Fitting a nanobody to the toxin CbtA

A phenylalanine projects from a helix of CbtA, a cytoskeleton-binding toxin of Escherichia coli, with nonpolar and charged residues around it. A nanobody against this patch was varied in steps, each made on the best design so far, called the parent sequence. All structures and effects on binding described here were computed, not measured.

Target sequence: MKTLPVLPGQAASSRPSPVEIWQILLSRLLDQHYGLTLNDTPFADERVIEQHIEAGISLCDAVNFLVEKYALVRTDQPGFSACTRSQLINSIDILRARRATGLMTRDNYRTVNNITLGKYPEAK

Starting nanobody: QLQLVESGGGLVQAGGSMRLSCAASRNTARMVMGWHRQAPGKQRELVAKIEASETDYADSVKGRFTISRDNTKNTVYLQMNSLKVEDTAVYYCAAYDSWEITIYWGQGTQVTVSS

Structure prediction before any mutation:
Amino acid sequence: MKTLPVLPGQAASSRPSPVEIWQILLSRLLDQHYGLTLNDTPFADERVIEQHIEAGISLCDAVNFLVEKYALVRTDQPGFSACTRSQLINSIDILRARRATGLMTRDNYRTVNNITLGKYPEAK
Amino acid sequence: QLQLVESGGGLVQAGGSMRLSCAASRNTARMVMGWHRQAPGKQRELVAKIEASETDYADSVKGRFTISRDNTKNTVYLQMNSLKVEDTAVYYCAAYDSWEITIYWGQGTQVTVSS
Repeated sequence: MKTLPVLPGQAASSRPSPVEIWQILLSRLLDQHYGLTLNDTPFADERVIEQHIEAGISLCDAVNFLVEKYALVRTDQPGFSACTRSQLINSIDILRARRATGLMTRDNYRTVNNITLGKYPEAK
Repeated sequence: QLQLVESGGGLVQAGGSMRLSCAASRNTARMVMGWHRQAPGKQRELVAKIEASETDYADSVKGRFTISRDNTKNTVYLQMNSLKVEDTAVYYCAAYDSWEITIYWGQGTQVTVSS
């Protein structure tokens, strides 16, 4: 299976927590699409991430709330393709971020999918 | 500060229908509203959510449950059809305000589905 490089913190656990999964994916999405770091957003605070997970907010919606609130502009559509009319991310962007961060393996696919869709039941 | 009050729960036969209501103490039109449930001995799980007109459902209830809202009454509904014994749980209404980073919960309403 092809996986992209995984951040060192991701390898610290065989089962990354829902918060860790959010941190990894948010960091990738913000950097890739908006040129931001996690620390540029309220998601630097783990409690903010926990609140979103508890509320069942999808990862896509969480990013798009930031886009709308702060009028973010995508930086990943250079040149002619700037005909794109939306600054929002979509489910394809989520899947690409999961692939790039090693969160689409057979061992983690279902768990990560549920967490990103806001459907994750707590362990057990 | 927001208060949420659920109503409409009770006892229903398998295969039956029931409608839950969640009345909010102030306007929630711009919030993400949701229904969660907690069965005995299980963790609370998301059942359905609605933001503006966008809805999403847990796989276990798709095609049977429908979330809707009436912003003029600050009320969110969960229509539950084709009920199964495994739908037995306490159902909680939740409101999420992404601007304030705050989640509000109701106290829950019991739904019991008998065979």

Numbering runs sequentially along each chain and follows no antibody scheme. In the starting model, the binder's CDR3 loop set Y96 against target H52, I57 and F65. Binder K49 in CDR2 hydrogen-bonded to the backbone of target G56, and framework W105 rested on target E54.

The first step was A52G+I101L+I103V. Binder A52 in CDR2 had no consistent partner, while in CDR3, I101 grazed target V48, Q51 and H52, and I103 lay on target A55. The variant was predicted to bind better and became the parent sequence. L101 now met target P42, V103 covered target Q51 and A55, and framework H36 also reached A55. G52 made no lasting contact, so a closer CDR3 fit seemed the likeliest cause.

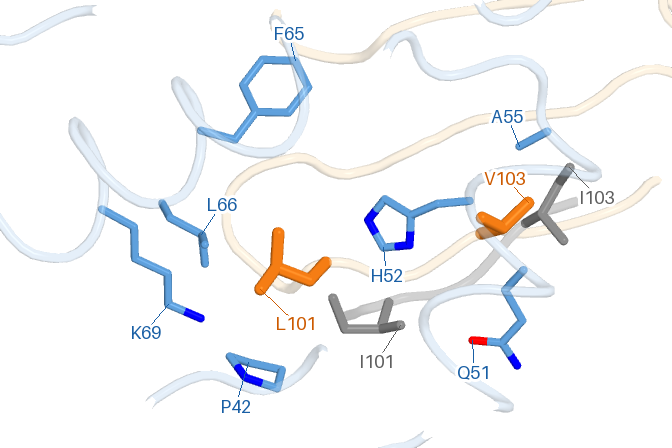
I101L+I103V, with old side chains in gray, new ones in orange, and target residues including P42, Q51 and A55 in blue. Each close-up shows one of several predicted models, with close polar atoms joined by dashes; the text follows the consensus of the predictions, so the two can differ.

Next came R30D+V32I+W99S. In CDR1, R30 had no regular contact and V32 touched target I57; in CDR3, W99 leaned on target K69 and made a backbone hydrogen bond to it. Computed binding went up, and all three swaps were kept. I32 lay against target F65, while S99 retained the backbone bond without the packing. That bond evidently needed no large side chain, although the gain could not be assigned to one swap.

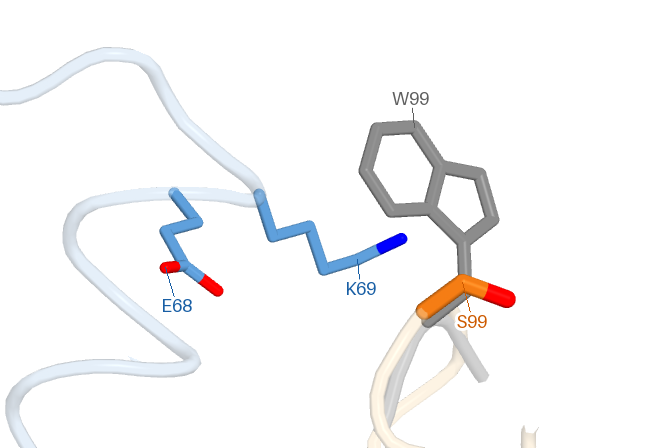
W99S beside target E68 and K69.

I32V+S99W+L101G altered the binder's I32 on target F65, S99 at target K69, and L101, which by now touched both P42 and K69. Predicted affinity was far lower. The binder could not be placed reliably, leaving no new contacts to read. Two swaps undid part of the previous step, and glycine may have loosened the loop as well.

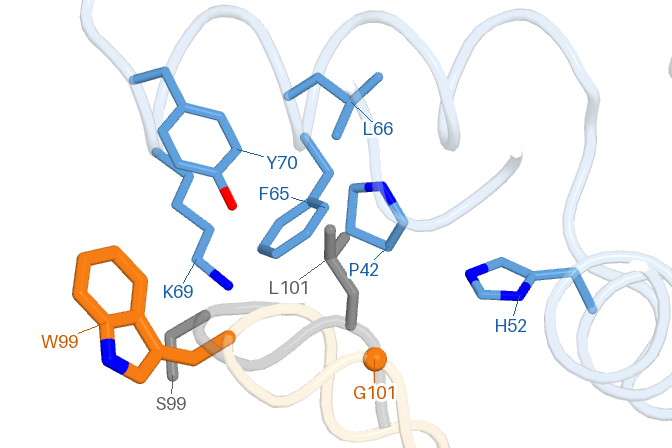
L101G+S99W near target P42, F65 and K69.

In M33L+Y96E+L101G, the loss of that same leucine was combined with swaps at M33, a CDR1 residue without a stable contact, and Y96, which hydrogen-bonded to target H52 and nestled against H52, I57 and F65. This was a much poorer predicted binder, with no dependable model of the complex. A carboxylate would probably be costly among those largely nonpolar neighbors, but its effect was not separated from the others.

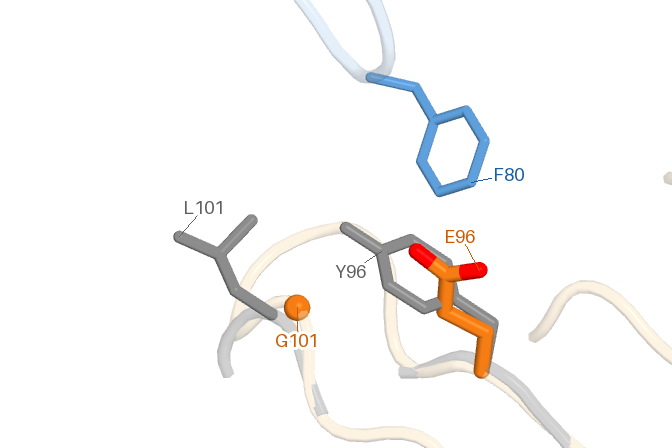
Y96E+L101G near target F80, with the old binder overlaid on the new pose.

Y96H alone exchanged the ring lying on target H52, I57 and F65 for a smaller one. The swap was predicted to weaken binding greatly, and the binder's position became uncertain. Histidine is shorter and more polar than tyrosine, so it probably could not supply both the hydrogen bond and the broad packing.

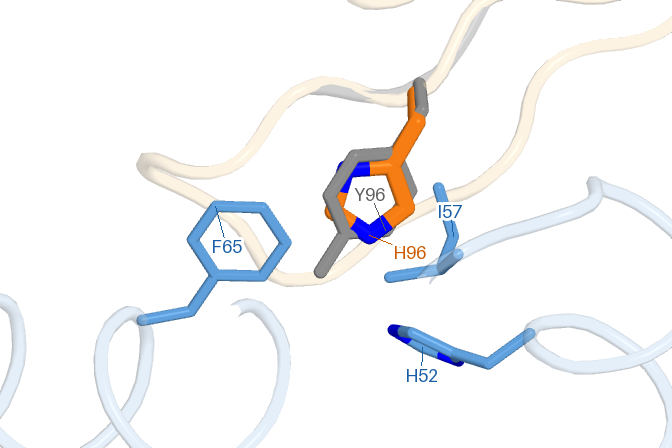
Y96H among target H52, I57 and F65.

S98L+L101W+V103Y enlarged three CDR3 residues: S98 on target F65, L101 on target P42 and K69, and V103 on target Q51 and A55. Computed binding fell sharply, and no trustworthy arrangement emerged. The loop may have lacked room for so much bulk at once.

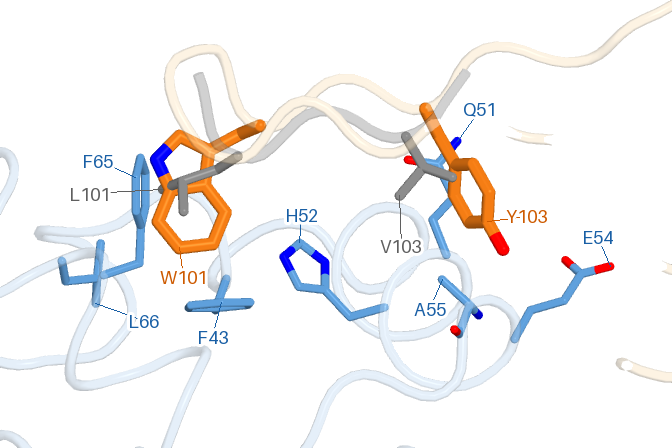
L101W+V103Y with target Q51, H52, A55 and F65.

S98W changed only the binder serine that touched target F65. The design was predicted to bind far worse. Tryptophan reached target F65, E68 and K69, and new contacts appeared elsewhere, including some with target Y120, but binder L101 lost K69. The large ring may have displaced better packing, a reminder that extra contacts need not improve a fit.

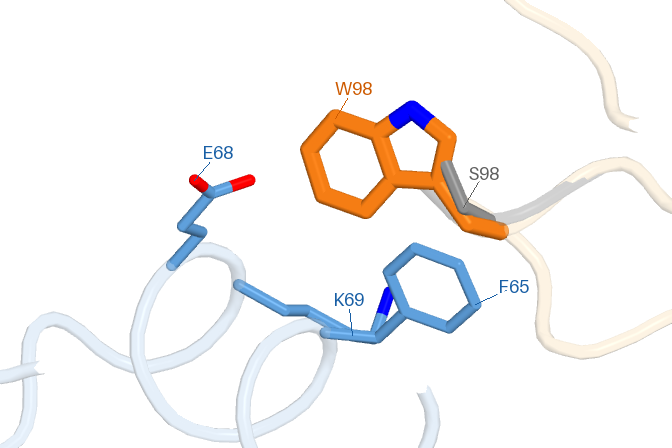
S98W alongside target F65, E68 and K69.

E51R reversed the charge of a CDR2 glutamate that sat close to target D61. Predicted affinity was higher, and the swap entered the parent sequence. Arginine formed a salt bridge with D61 and lay against target F65. It most likely helped by turning repulsion into attraction while its long side chain added packing.

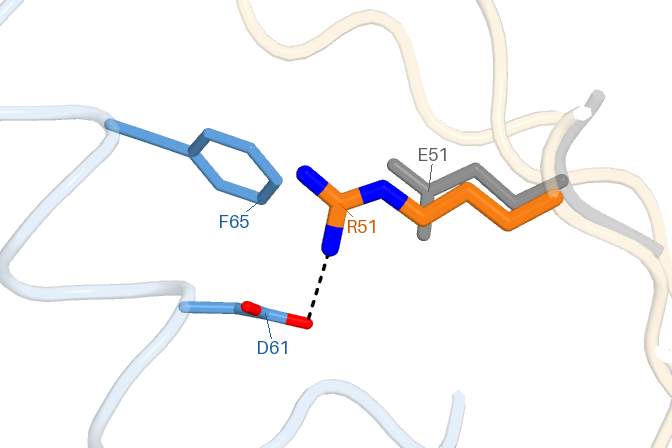
E51R with target D61 and F65.

L101G, now on its own, removed the binder side chain resting on target P42 and K69. Computed binding went down steeply. Glycine only brushed target V48, Q51 and H52. Although binder I32 and H36 gained contacts, the backbone bond from S99 to target K69 disappeared, as did a salt bridge from framework R44 to target E54. Leucine thus appeared to steady the loop as well as cover the surface.

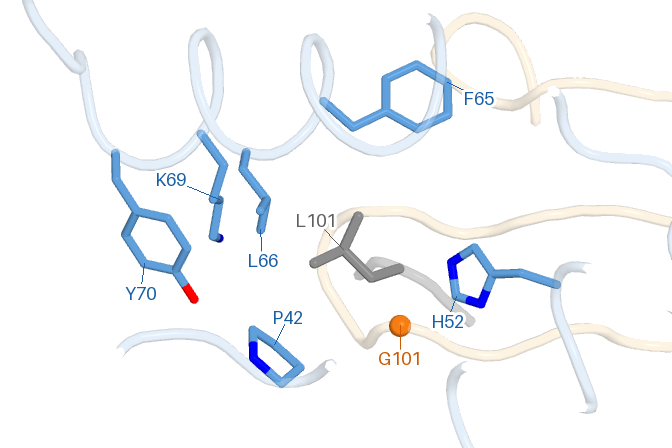
L101G near target P42, H52 and K69.

I32V+S99W+V103I restored three starting residues where the binder met target F65, K69, and Q51 with A55, respectively. The combination was a far poorer predicted binder. V32 shifted to target I57, I103 kept the valine's partners, and W99 leaned on target K69 while L101 lost it. Competition for that lysine was one possible cause, and reduced coverage of F65 another.

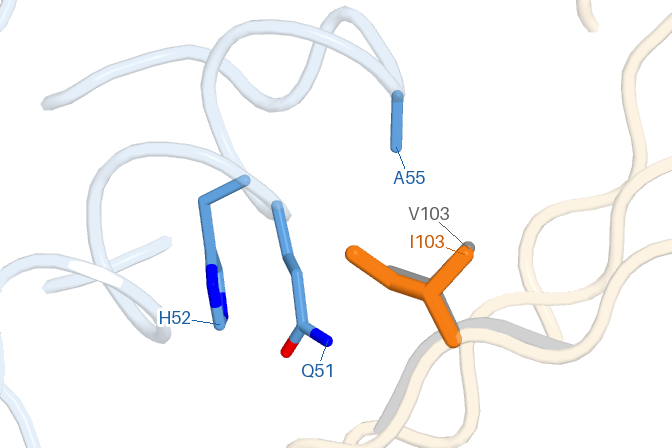
V103I beside target Q51, H52 and A55.

E100W replaced a CDR3 glutamate that just skimmed target K69. It was predicted to weaken binding. Tryptophan found no steady partner, and although framework Q43 gained target P121 and K124, binder R44 lost its salt bridge and L101 its contact with K69. The negative charge may have been useful near the lysine even without close contact.

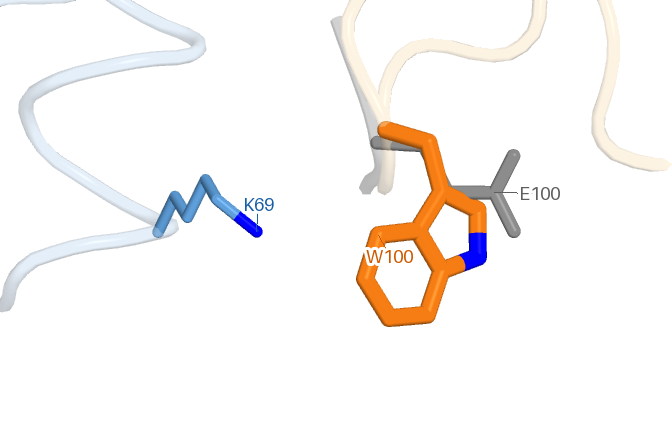
E100W and target K69.

R51E+S99W+L101I returned another set of binder positions to their starting residues. R51 had engaged target D61 and F65, S99 target K69, and L101 target P42 and K69. Predicted affinity was much lower. E51 again faced the like charge of D61, and W99 and I101 both touched K69, with I101 missing P42. Renewed repulsion probably contributed, given the earlier result for E51R alone.

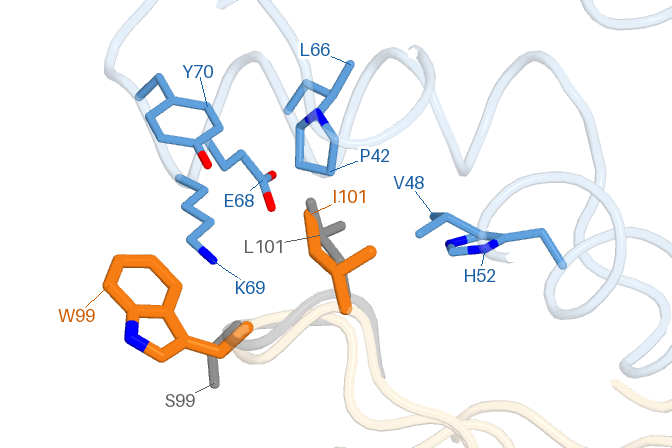
L101I+S99W near target P42, E68 and K69.

R51N+Y96H+E100W changed the binder's arginine at target D61, its tyrosine at target H52 and its glutamate near target K69. Computed binding dropped a long way, and the complex could not be modelled with confidence. Two of these swaps had already been unfavorable singly, and neutral asparagine could not replace a salt bridge.

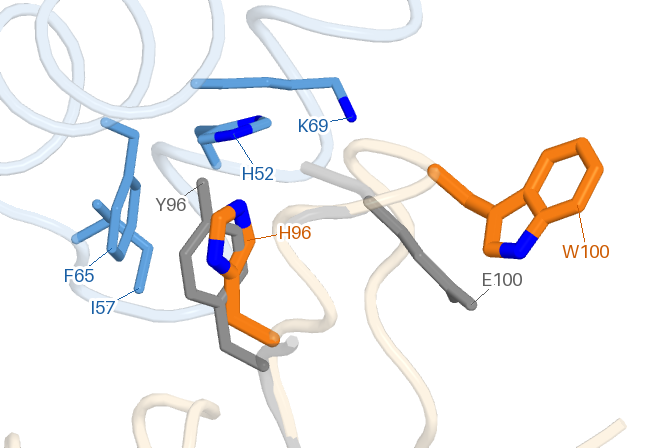
Y96H+E100W with target H52, I57, F65 and K69.

M31F replaced a CDR1 methionine that had no persistent target contact. The variant was predicted to bind slightly better and became the parent sequence. Phenylalanine found no partner either, though framework W105 gained a contact with target A55. The contacts did not clearly explain this small change.

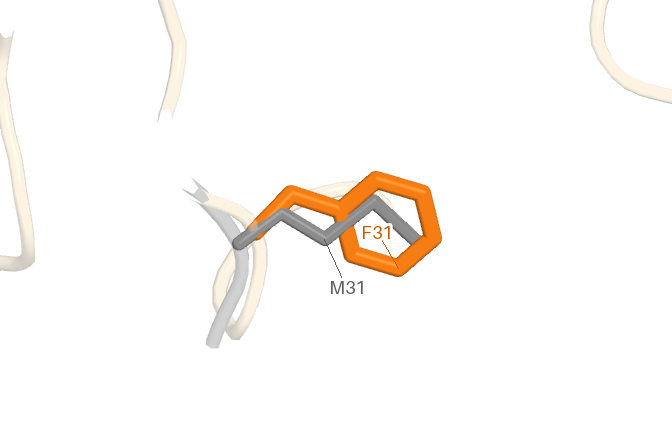
M31F, with no target residue near enough to be drawn.

S98I+S99W+L101Q revisited the CDR3 residues on target F65, K69 and P42. Predicted affinity was about unchanged, so the parent sequence stayed. I98 kept F65, W99 rested on K69, and Q101 touched F65 and hydrogen-bonded to the backbone of target A62, while binder V103 lost target Q51. The new interactions may have offset the lost ones, suggesting another way to seat the loop.

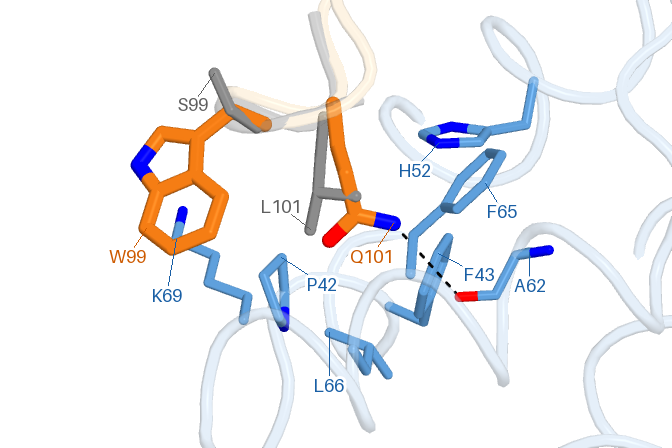
L101Q+S99W among target P42, A62, F65 and K69.

K49H+R51W+Y96N exchanged the binder's polar links to the target's G56 backbone, D61 and H52, along with some of its packing on F65. This design was predicted to bind much worse. No reliable placement was found, plausibly because several anchoring interactions were disturbed together.

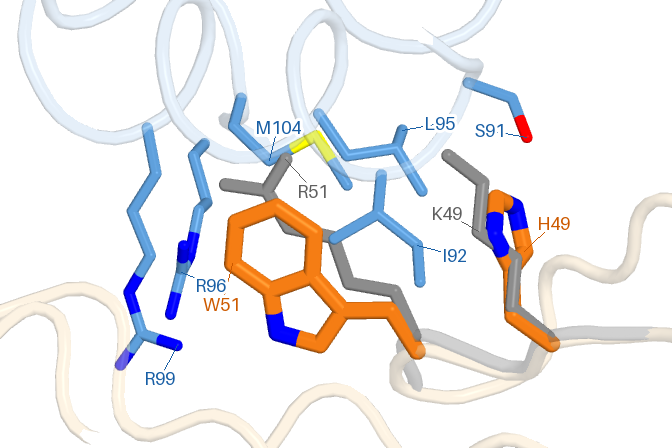
K49H+R51W near target I92, L95 and R96, with the old binder overlaid on the new pose.

R51V+D56W+L101T involved binder R51 on target D61 and F65, D56 in CDR2 at the edge of target K119, and L101 on target P42 and K69. Computed binding went far down, and the binder's position was again unresolved. Losing the salt bridge and shortening the leucine were plausible causes, but the share of each swap remained unknown.

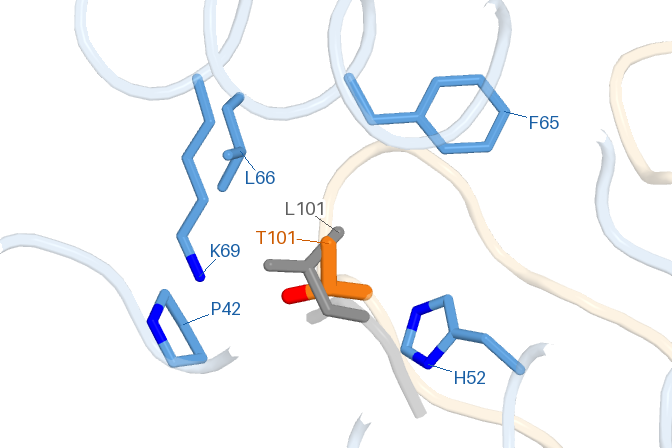
L101T near target P42, F65 and K69.

The best design overall carried R30D+M31F+V32I+E51R+A52G+W99S+I101L+I103V. Its interface was modelled with confidence, and it was predicted to bind far better than the starting nanobody.

Final sequence: QLQLVESGGGLVQAGGSMRLSCAASRNTADFIMGWHRQAPGKQRELVAKIRGSETDYADSVKGRFTISRDNTKNTVYLQMNSLKVEDTAVYYCAAYDSSELTVYWGQGTQVTVSS

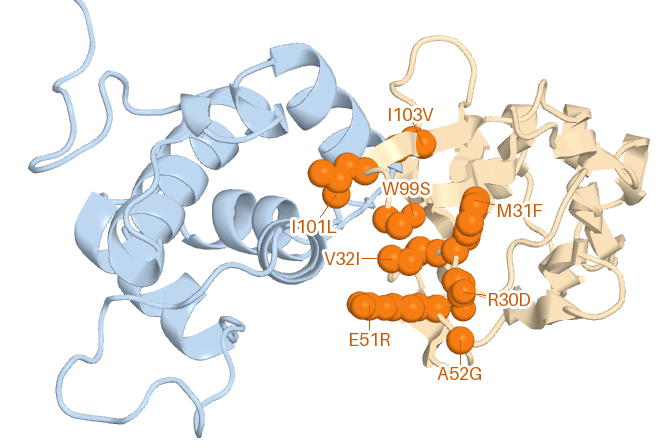
The whole final complex, with the target in pale blue, the binder in pale orange, and side chains that differ from the start as orange spheres.

The predictions favored a binder gathered around target F65, with tyrosine at binder position 96 spanning target H52, I57 and F65, and arginine at 51 pairing with target D61. Leucine suited binder position 101, against target P42 and K69, though glutamine was tolerated alongside two other swaps. Binder I32, S99 and V103 belonged to the favored combination but were never tested singly. Around this core, binder K49 held the target's G56 backbone, and framework H36, R44 and W105 engaged target E54 and A55.

The predictions argued against a negative charge facing target D61 and, in the binder, against histidine at 96, glycine at 101, and tryptophan at 98 or 100. They favored complementary charge and closely fitting side chains over added bulk in CDR3.